The target was a zinc ribbon domain-containing protein from Streptomyces, or possibly one domain of it.

Target sequence: MTKKPTASTEARDLRALLEAVRDALTLDYGVPDHDERLKERAGLAQVVLRDGLDVPDRIGWNADWLRHKLTAEETEAAERAKNRCRRCHRPFDPADTRHDGQARHRETPWCRWCVDRCHESTDFAHACPVCDPPRGGEAK

Starting minibinder: GPGSLTAEEAAEKVRELYRANGGSPNLSEARKQEVRQAFADAVGSSTKSEMIDVIDLTEELFGKDLAFDLQDIYKEYFYLQ

Here is the predicted structure of the unmutated complex.
């Protein structure tokens, strides 16, 4: 807070805060852990709005801080996503690469449970991306 | 514990660490934790304005990242209790 904001600086800071709050509350309902993530993001947004109203000289600071928190949240979510089943969204062992009752992790990112359920259904064995191995791979 | 320091004592700790670090902003993690702890100890006995001054001093001397850590403590105390 080294100098008073001009009218144009204040408008820029307000826009930055509004955009950060909009982005905090804009979460695709299909992402893993959606409800928990949105609840946390809403809490962050509420706090920066209250502090920004209480201490108007810190509107820009609050916008920057919220962006910092959102970046950290997205990084953490991306790390969690690396090890989640694309079908059921549960954590799974990405090192298990076997097929037929065993999860494949990097080509078909489903957990063992979802793979096993697929294999219990004999109706679609060749249509299932887990049971229909890549063209270049002899069944392994 | 919260309230075991004043904001002025926390600010003095920040200044002492800066001087002890040769006027360099690059604190070790242990020294950063001393800053966080001094701030946490002061937040219970001080106003928002006083704690904001400590955050501003920390940003000036040690940069934005450590100041953001103090901001976490500030918001937890004033808005999330």
């Amino acid at each position: 807070m080294t100098k008073k904001p001009t009218a144009s600086t204040e408008a820029r800071d307000l826009r930055a805060l509004l955009e950060a709050v909009r982005d905090a509350l804009t979460l695709d309902y299909g992402v893993p852990d959606h409800d928990e993530r949105l609840k946390e993001r809403a809490g962050l947004a509420q706090v920066v709005l209250r502090d920004g109203l209480d201490v108007p000289d810190r509107i820009g600071w609050n916008a920057d801080w919220l962006r910092h928190k959102l970046t950290a949240e997205e990084t953490e979510a991306a790390e969690r996503a690396k090890n989640r089943c694309r079908r059921c969204h549960r954590p799974f062992d990405p090192a298990d690469t076997r097929h037929d009752g065993q999860a494949r992790h990097r080509e078909t990112p489903w957990c063992r449970w979802c793979v096993d359920r697929c294999h219990e259904s004999t109706d679609f064995a060749h249509a299932c991306p887990v049971c229909d191995p890549p063209r270049g791979g002899e069944a392994k | 514990g919260p309230g075991s320091l004043t904001a002025e004592e926390a600010a003095e700790k920040v200044r002492e660490l800066y001087r002890a670090n040769g006027g360099s902003p690059n604190l070790s993690e242990a020294r950063k934790q001393e800053v966080r702890q001094a701030f946490a100890d002061a937040v219970g006995s001080s106003t928002k304005s006083e704690m904001i001054d400590v955050i501003d001093l920390t940003e000036e001397l040690f940069g934005k990242d450590l100041a953001f850590d103090l901001q976490d403590i500030y918001k937890e105390y004033f808005y999330l209790q």

All structures and effects on binding described here were computed, not measured.

We begin on the binder's fourth helix with D72→N, a mutant predicted to bind worse than the starting design. The aspartate had formed a hydrogen bond to target W65 and a salt bridge with target K69. Asparagine, similar in size but neutral, kept the hydrogen bond and lost the salt bridge, which suggests that the negative charge was useful here.

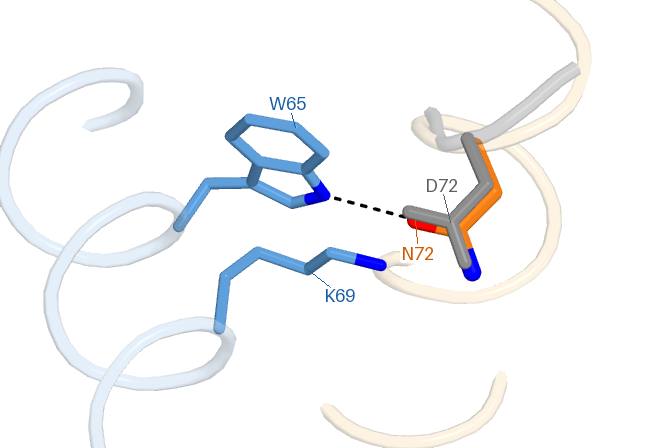
Binder D72→N near target W65 and K69, with the old side chain gray, the new one orange and target residues blue. Only one of the repeated predictions is pictured each time, with dashes for its possible hydrogen bonds; the text goes by what most predictions agree on, which may be fewer bonds.

On the binder's third helix, K48→R left predicted binding about the same. Lysine had paired with target D54. Arginine, which spreads its charge over a broader group, paired with both D51 and D54 of the target and also lay against D54. The added contacts brought no evident benefit, and the starting design remained the running best.

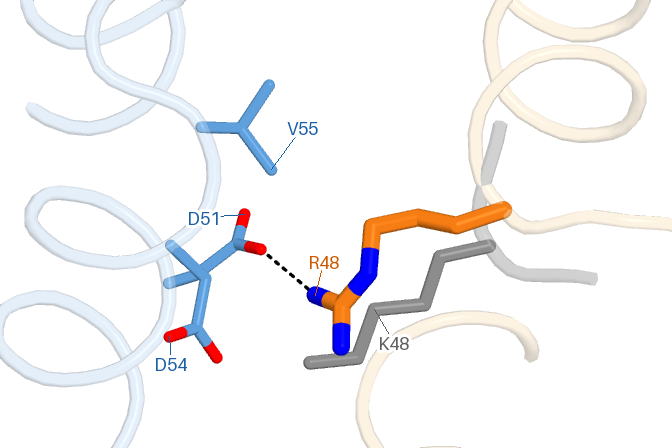
Binder K48→R with target D51, D54 and V55.

One turn along that helix, I52→Q was predicted to destabilize the complex. Both side chains rested against target V55 and R58, so the partners did not change. A polar amide was probably a poorer match than isoleucine for the valine and the nonpolar stem of the arginine.

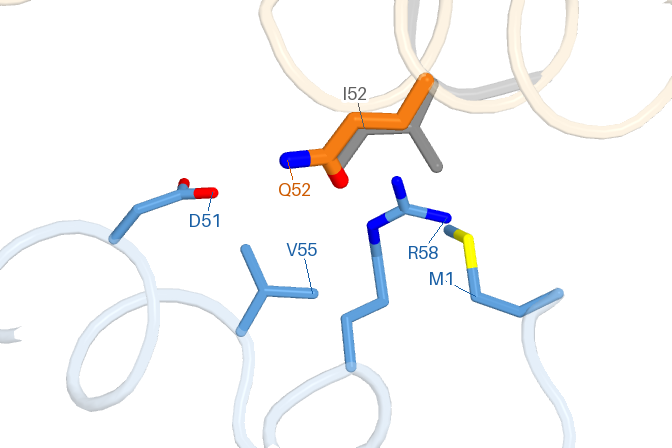
Binder I52→Q with target M1, D51, V55 and R58.

Near the end of the binder's fourth helix, Y79→N was expected to give a far weaker binder. The tyrosine had lain against target V47, R50 and D51 and made hydrogen bonds to D51 and D54. The mutant could not be placed reliably on the target, so we cannot inspect its contacts, but asparagine presumably lacked the surface and reach to do either job.

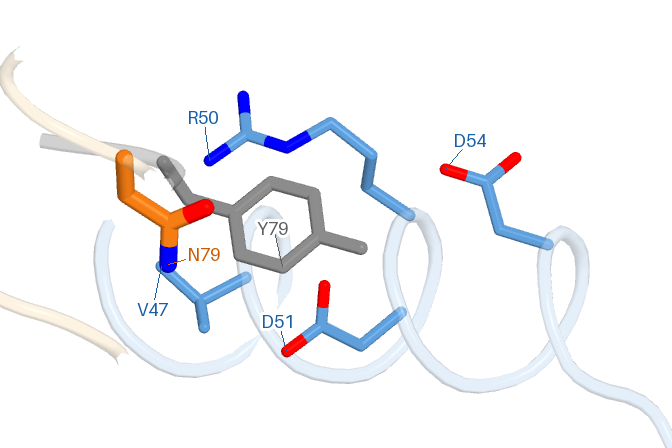
Binder Y79→N with target V47, R50, D51 and D54.

In a binder loop, N26→P made essentially no difference to the calculation. Neither residue touched the target consistently. Binder K64 gained a contact with target W61 elsewhere, but the replacement was not kept.

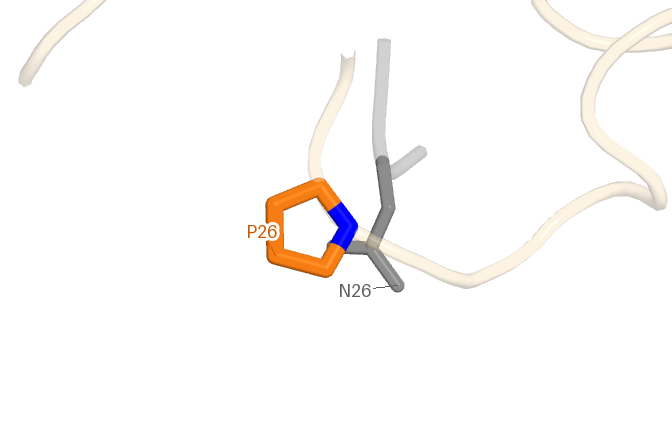
Binder N26→P, with no target residue close enough to draw.

Back at binder position 79, the Y79→F mutant was predicted to bind more weakly. Phenylalanine preserved the packing against target V47, R50 and D51, but without a hydroxyl it lost the hydrogen bonds to D51 and D54. Binder I52 also lost touch with target V55. Since asparagine had fared much worse, the ring and the hydroxyl both appeared to contribute.

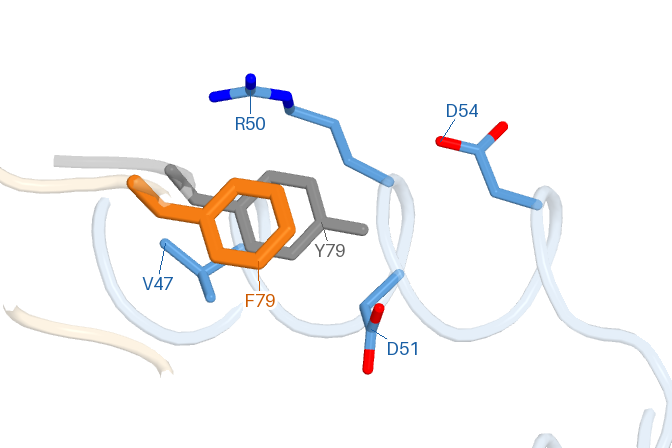
Binder Y79→F with target V47, R50, D51 and D54.

The replacement K64→R, on the binder's fourth helix, was predicted to stabilize the complex. Lysine and arginine each formed a salt bridge with the target's D64, so the contacts alone did not explain the gain. Arginine's flat guanidinium group may have met the carboxylate with better geometry. This mutant became the running best, and R64 was carried forward.

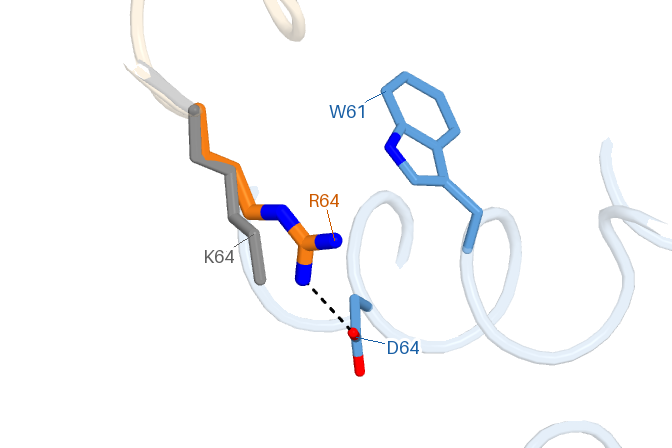
Binder K64→R with target W61 and D64.

On that background, K48→V was strongly disfavored by the calculation. The binder's lysine had reached target D54 to make a salt bridge, which a short, uncharged valine cannot do. No dependable bound arrangement emerged, so the missing charge pair is only a likely cause. Valine's poor fit in helices could also have played a part.

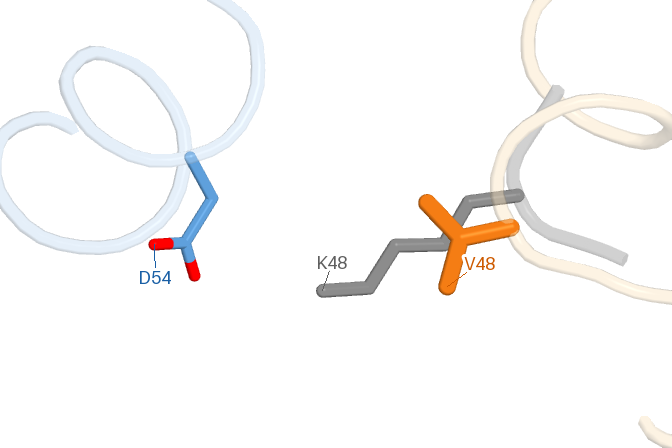
Binder K48→V with target D54.

Next came F68→Y on the binder's fourth helix, and it was predicted to bind worse than the running best. Phenylalanine had nestled among target W61, D64, W65 and H68. Tyrosine kept the aromatic neighbors but lost D64, and the salt bridge from binder D56 to target R58 disappeared too. The added hydroxyl, which found no hydrogen-bond partner on the target, may have shifted the fit.

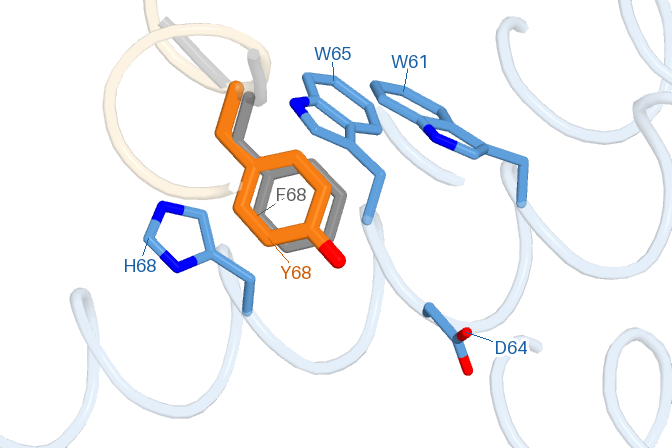
Binder F68→Y with target W61, D64, W65 and H68.

At the same position, F68→L was predicted to destabilize the complex severely. Leucine is hydrophobic too, but it offers no flat ring to the target's tryptophans and histidine, and the binding mode became uncertain. Taken with the tyrosine result, this suggested a site that needed an aromatic ring and preferred an unsubstituted one.

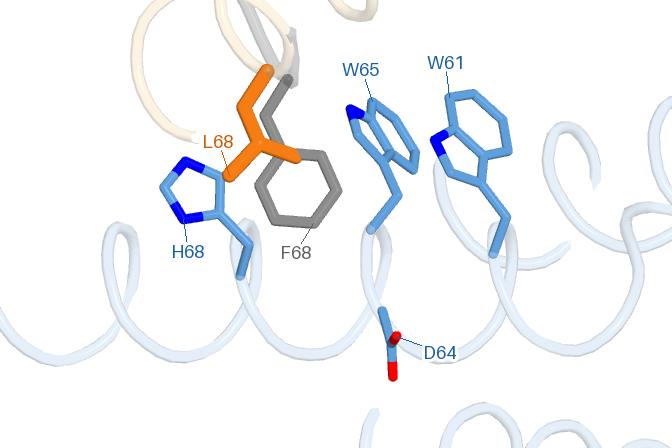
Binder F68→L with target W61, D64, W65 and H68.

K48→R then returned, now in the binder carrying R64, and this mutant was expected to be a weaker binder than the running best. Arginine again bridged to target D51 and D54, where lysine had engaged only D54, though it no longer lay against D54 as it had earlier. The contacts gave no clear reason for the decline. In neither background did an extra salt bridge improve the prediction.

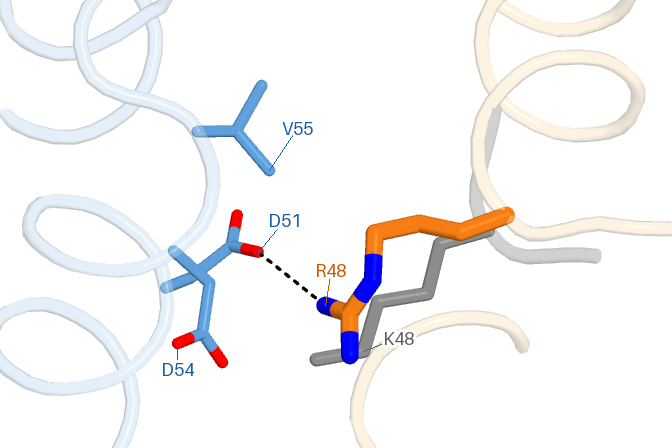
Binder K48→R with target D51, D54 and V55.

At the binder's C-terminus, Q81→R was neither favored nor disfavored. Like the glutamine, the arginine made no lasting contact with the target, so its charge apparently had nothing to act on. The running best stayed as it was.

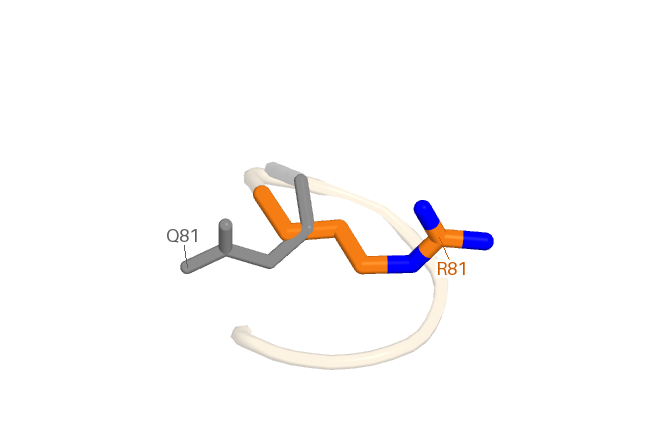
Binder Q81→R, with no target residue near enough to show.

Reversing a binder charge with R64→D gave a mutant predicted to bind more weakly. The salt bridge to the target's D64 vanished, and the new aspartate found no regular partner, plausibly because like charges repel. The surroundings shifted as well. Binder I52 and Y74 gained contact with target W61, while binder F68 lost its contact with that ring and binder E59 its hydrogen bond to it. I52 also left target R58.

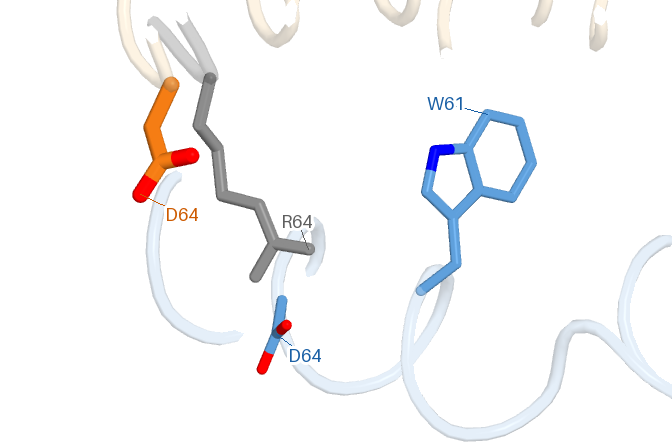
Binder R64→D with target W61 and D64.

In the middle of the binder's fourth helix, Q71→R was predicted to bind far worse. Glutamine had made a hydrogen bond to target R58 while resting against W61 and W65. Arginine kept the tryptophans but exchanged R58 for a hydrogen bond to target N62 and a salt bridge with target D51. Binder K48 also picked up D51, whereas binder Y74 lost its hold on it, and binder Y79 lost a backbone hydrogen bond to target R50. The longer, charged side chain seemed to disrupt an existing network, at a cost the new pairs did not repay.

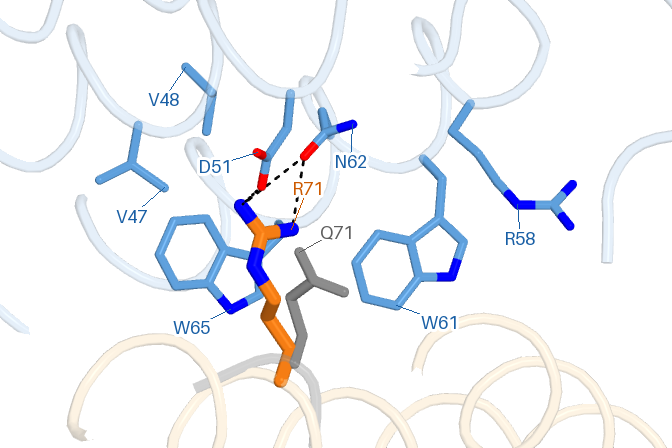
Binder Q71→R with target V47, V48, D51, R58, W61, N62 and W65.

Shortening an acid on the binder's third helix, E59→D, had no appreciable effect on predicted binding. Glutamate's hydrogen bond to target W61 gave way to simple packing by aspartate. Binder Q71 gained a hydrogen bond to that tryptophan and binder R64 came against it, perhaps compensating. The running best kept E59.

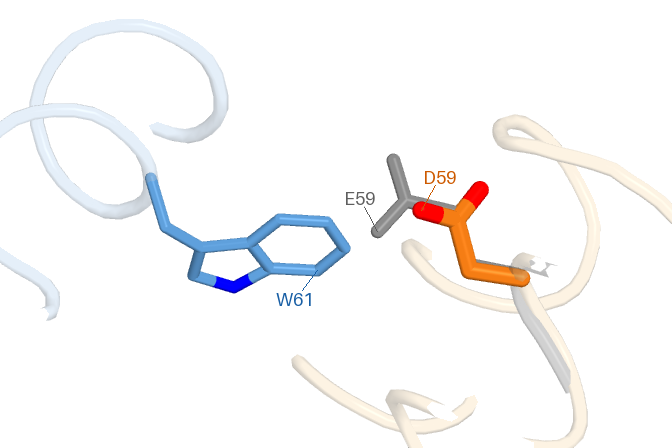
Binder E59→D with target W61.

With K75→F, on its fourth helix, the binder was predicted to bind more tightly. In the starting design this lysine had made polar bonds to target D51 and N62, but in the running best it only lay against target V47 and W65. Phenylalanine kept those neighbors and added target V48 and D51, so the ring probably filled a largely nonpolar patch more fully. Elsewhere, binder R64 settled against target W61 and D64, and binder E59 traded its hydrogen bond to W61 for packing. This mutant became the running best.

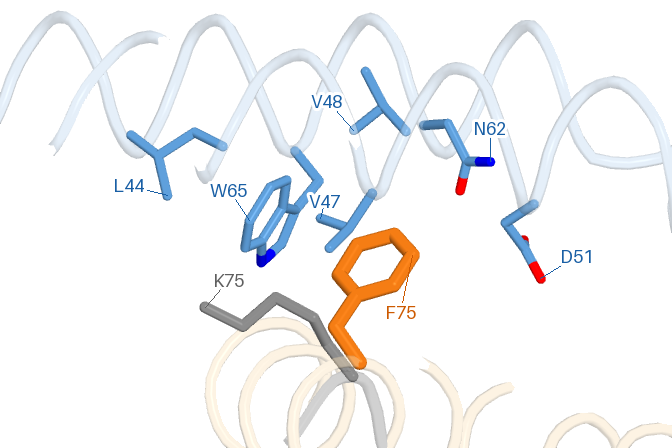
Binder K75→F with target L44, V47, V48, D51, N62 and W65.

In the binder carrying R64 and F75, Q71→N was expected to bind about equally well. The shorter amide still touched target W61 and W65 and kept the hydrogen bond to R58, while its other hydrogen bond moved from W61 to N62. Binder E59 regained its hydrogen bond to W61, and binder R64 lost its packing against target W61 and D64. A neutral amide of either length seemed to suit this position, and glutamine stayed.

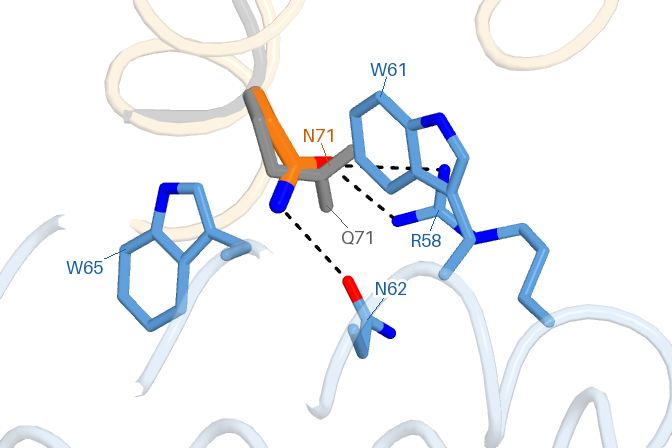
Binder Q71→N with target R58, W61, N62 and W65.

The best design overall therefore carried K64→R and K75→F. It was predicted to bind far better than the starting design, and its interface was modelled with confidence.

Final sequence: GPGSLTAEEAAEKVRELYRANGGSPNLSEARKQEVRQAFADAVGSSTKSEMIDVIDLTEELFGRDLAFDLQDIYFEYFYLQ

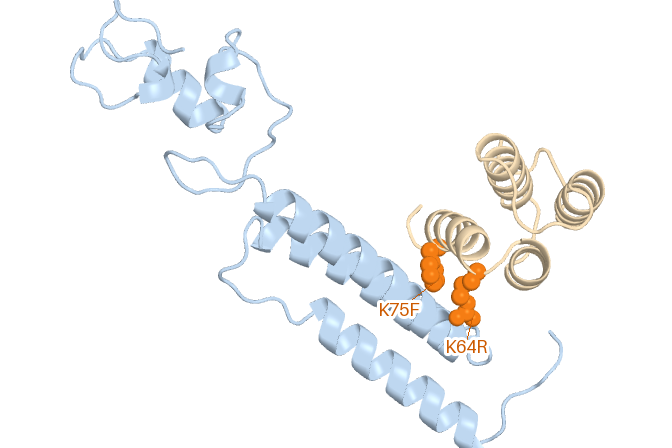
The final complex, with the target pale blue, the binder pale orange and the side chains that differ from the start as orange spheres.

So what did this target want from a binder? The predictions favored aromatic side chains along the binder's fourth helix: F68 against target W61, W65 and H68, F75 over target V47, V48 and W65, and Y79 against target V47 and R50, with its hydroxyl available to D51. Among them, binder position 71 suited a neutral amide that could reach target R58, and on the third helix, position 52 did better with isoleucine than with glutamine beside target V55.

Around that core, the predictions favored matched charges: binder K48 for target D54, binder R64 for target D64, and binder D72 for target K69. They disfavored removing or reversing those charges, giving up the ring at binder position 68 or 79, adding a hydroxyl at 68 or removing it at 79, and putting arginine at 71. Extra salt bridges to target D51 brought no predicted gain, and neither did the replacements at binder positions 26 and 81, away from the interface.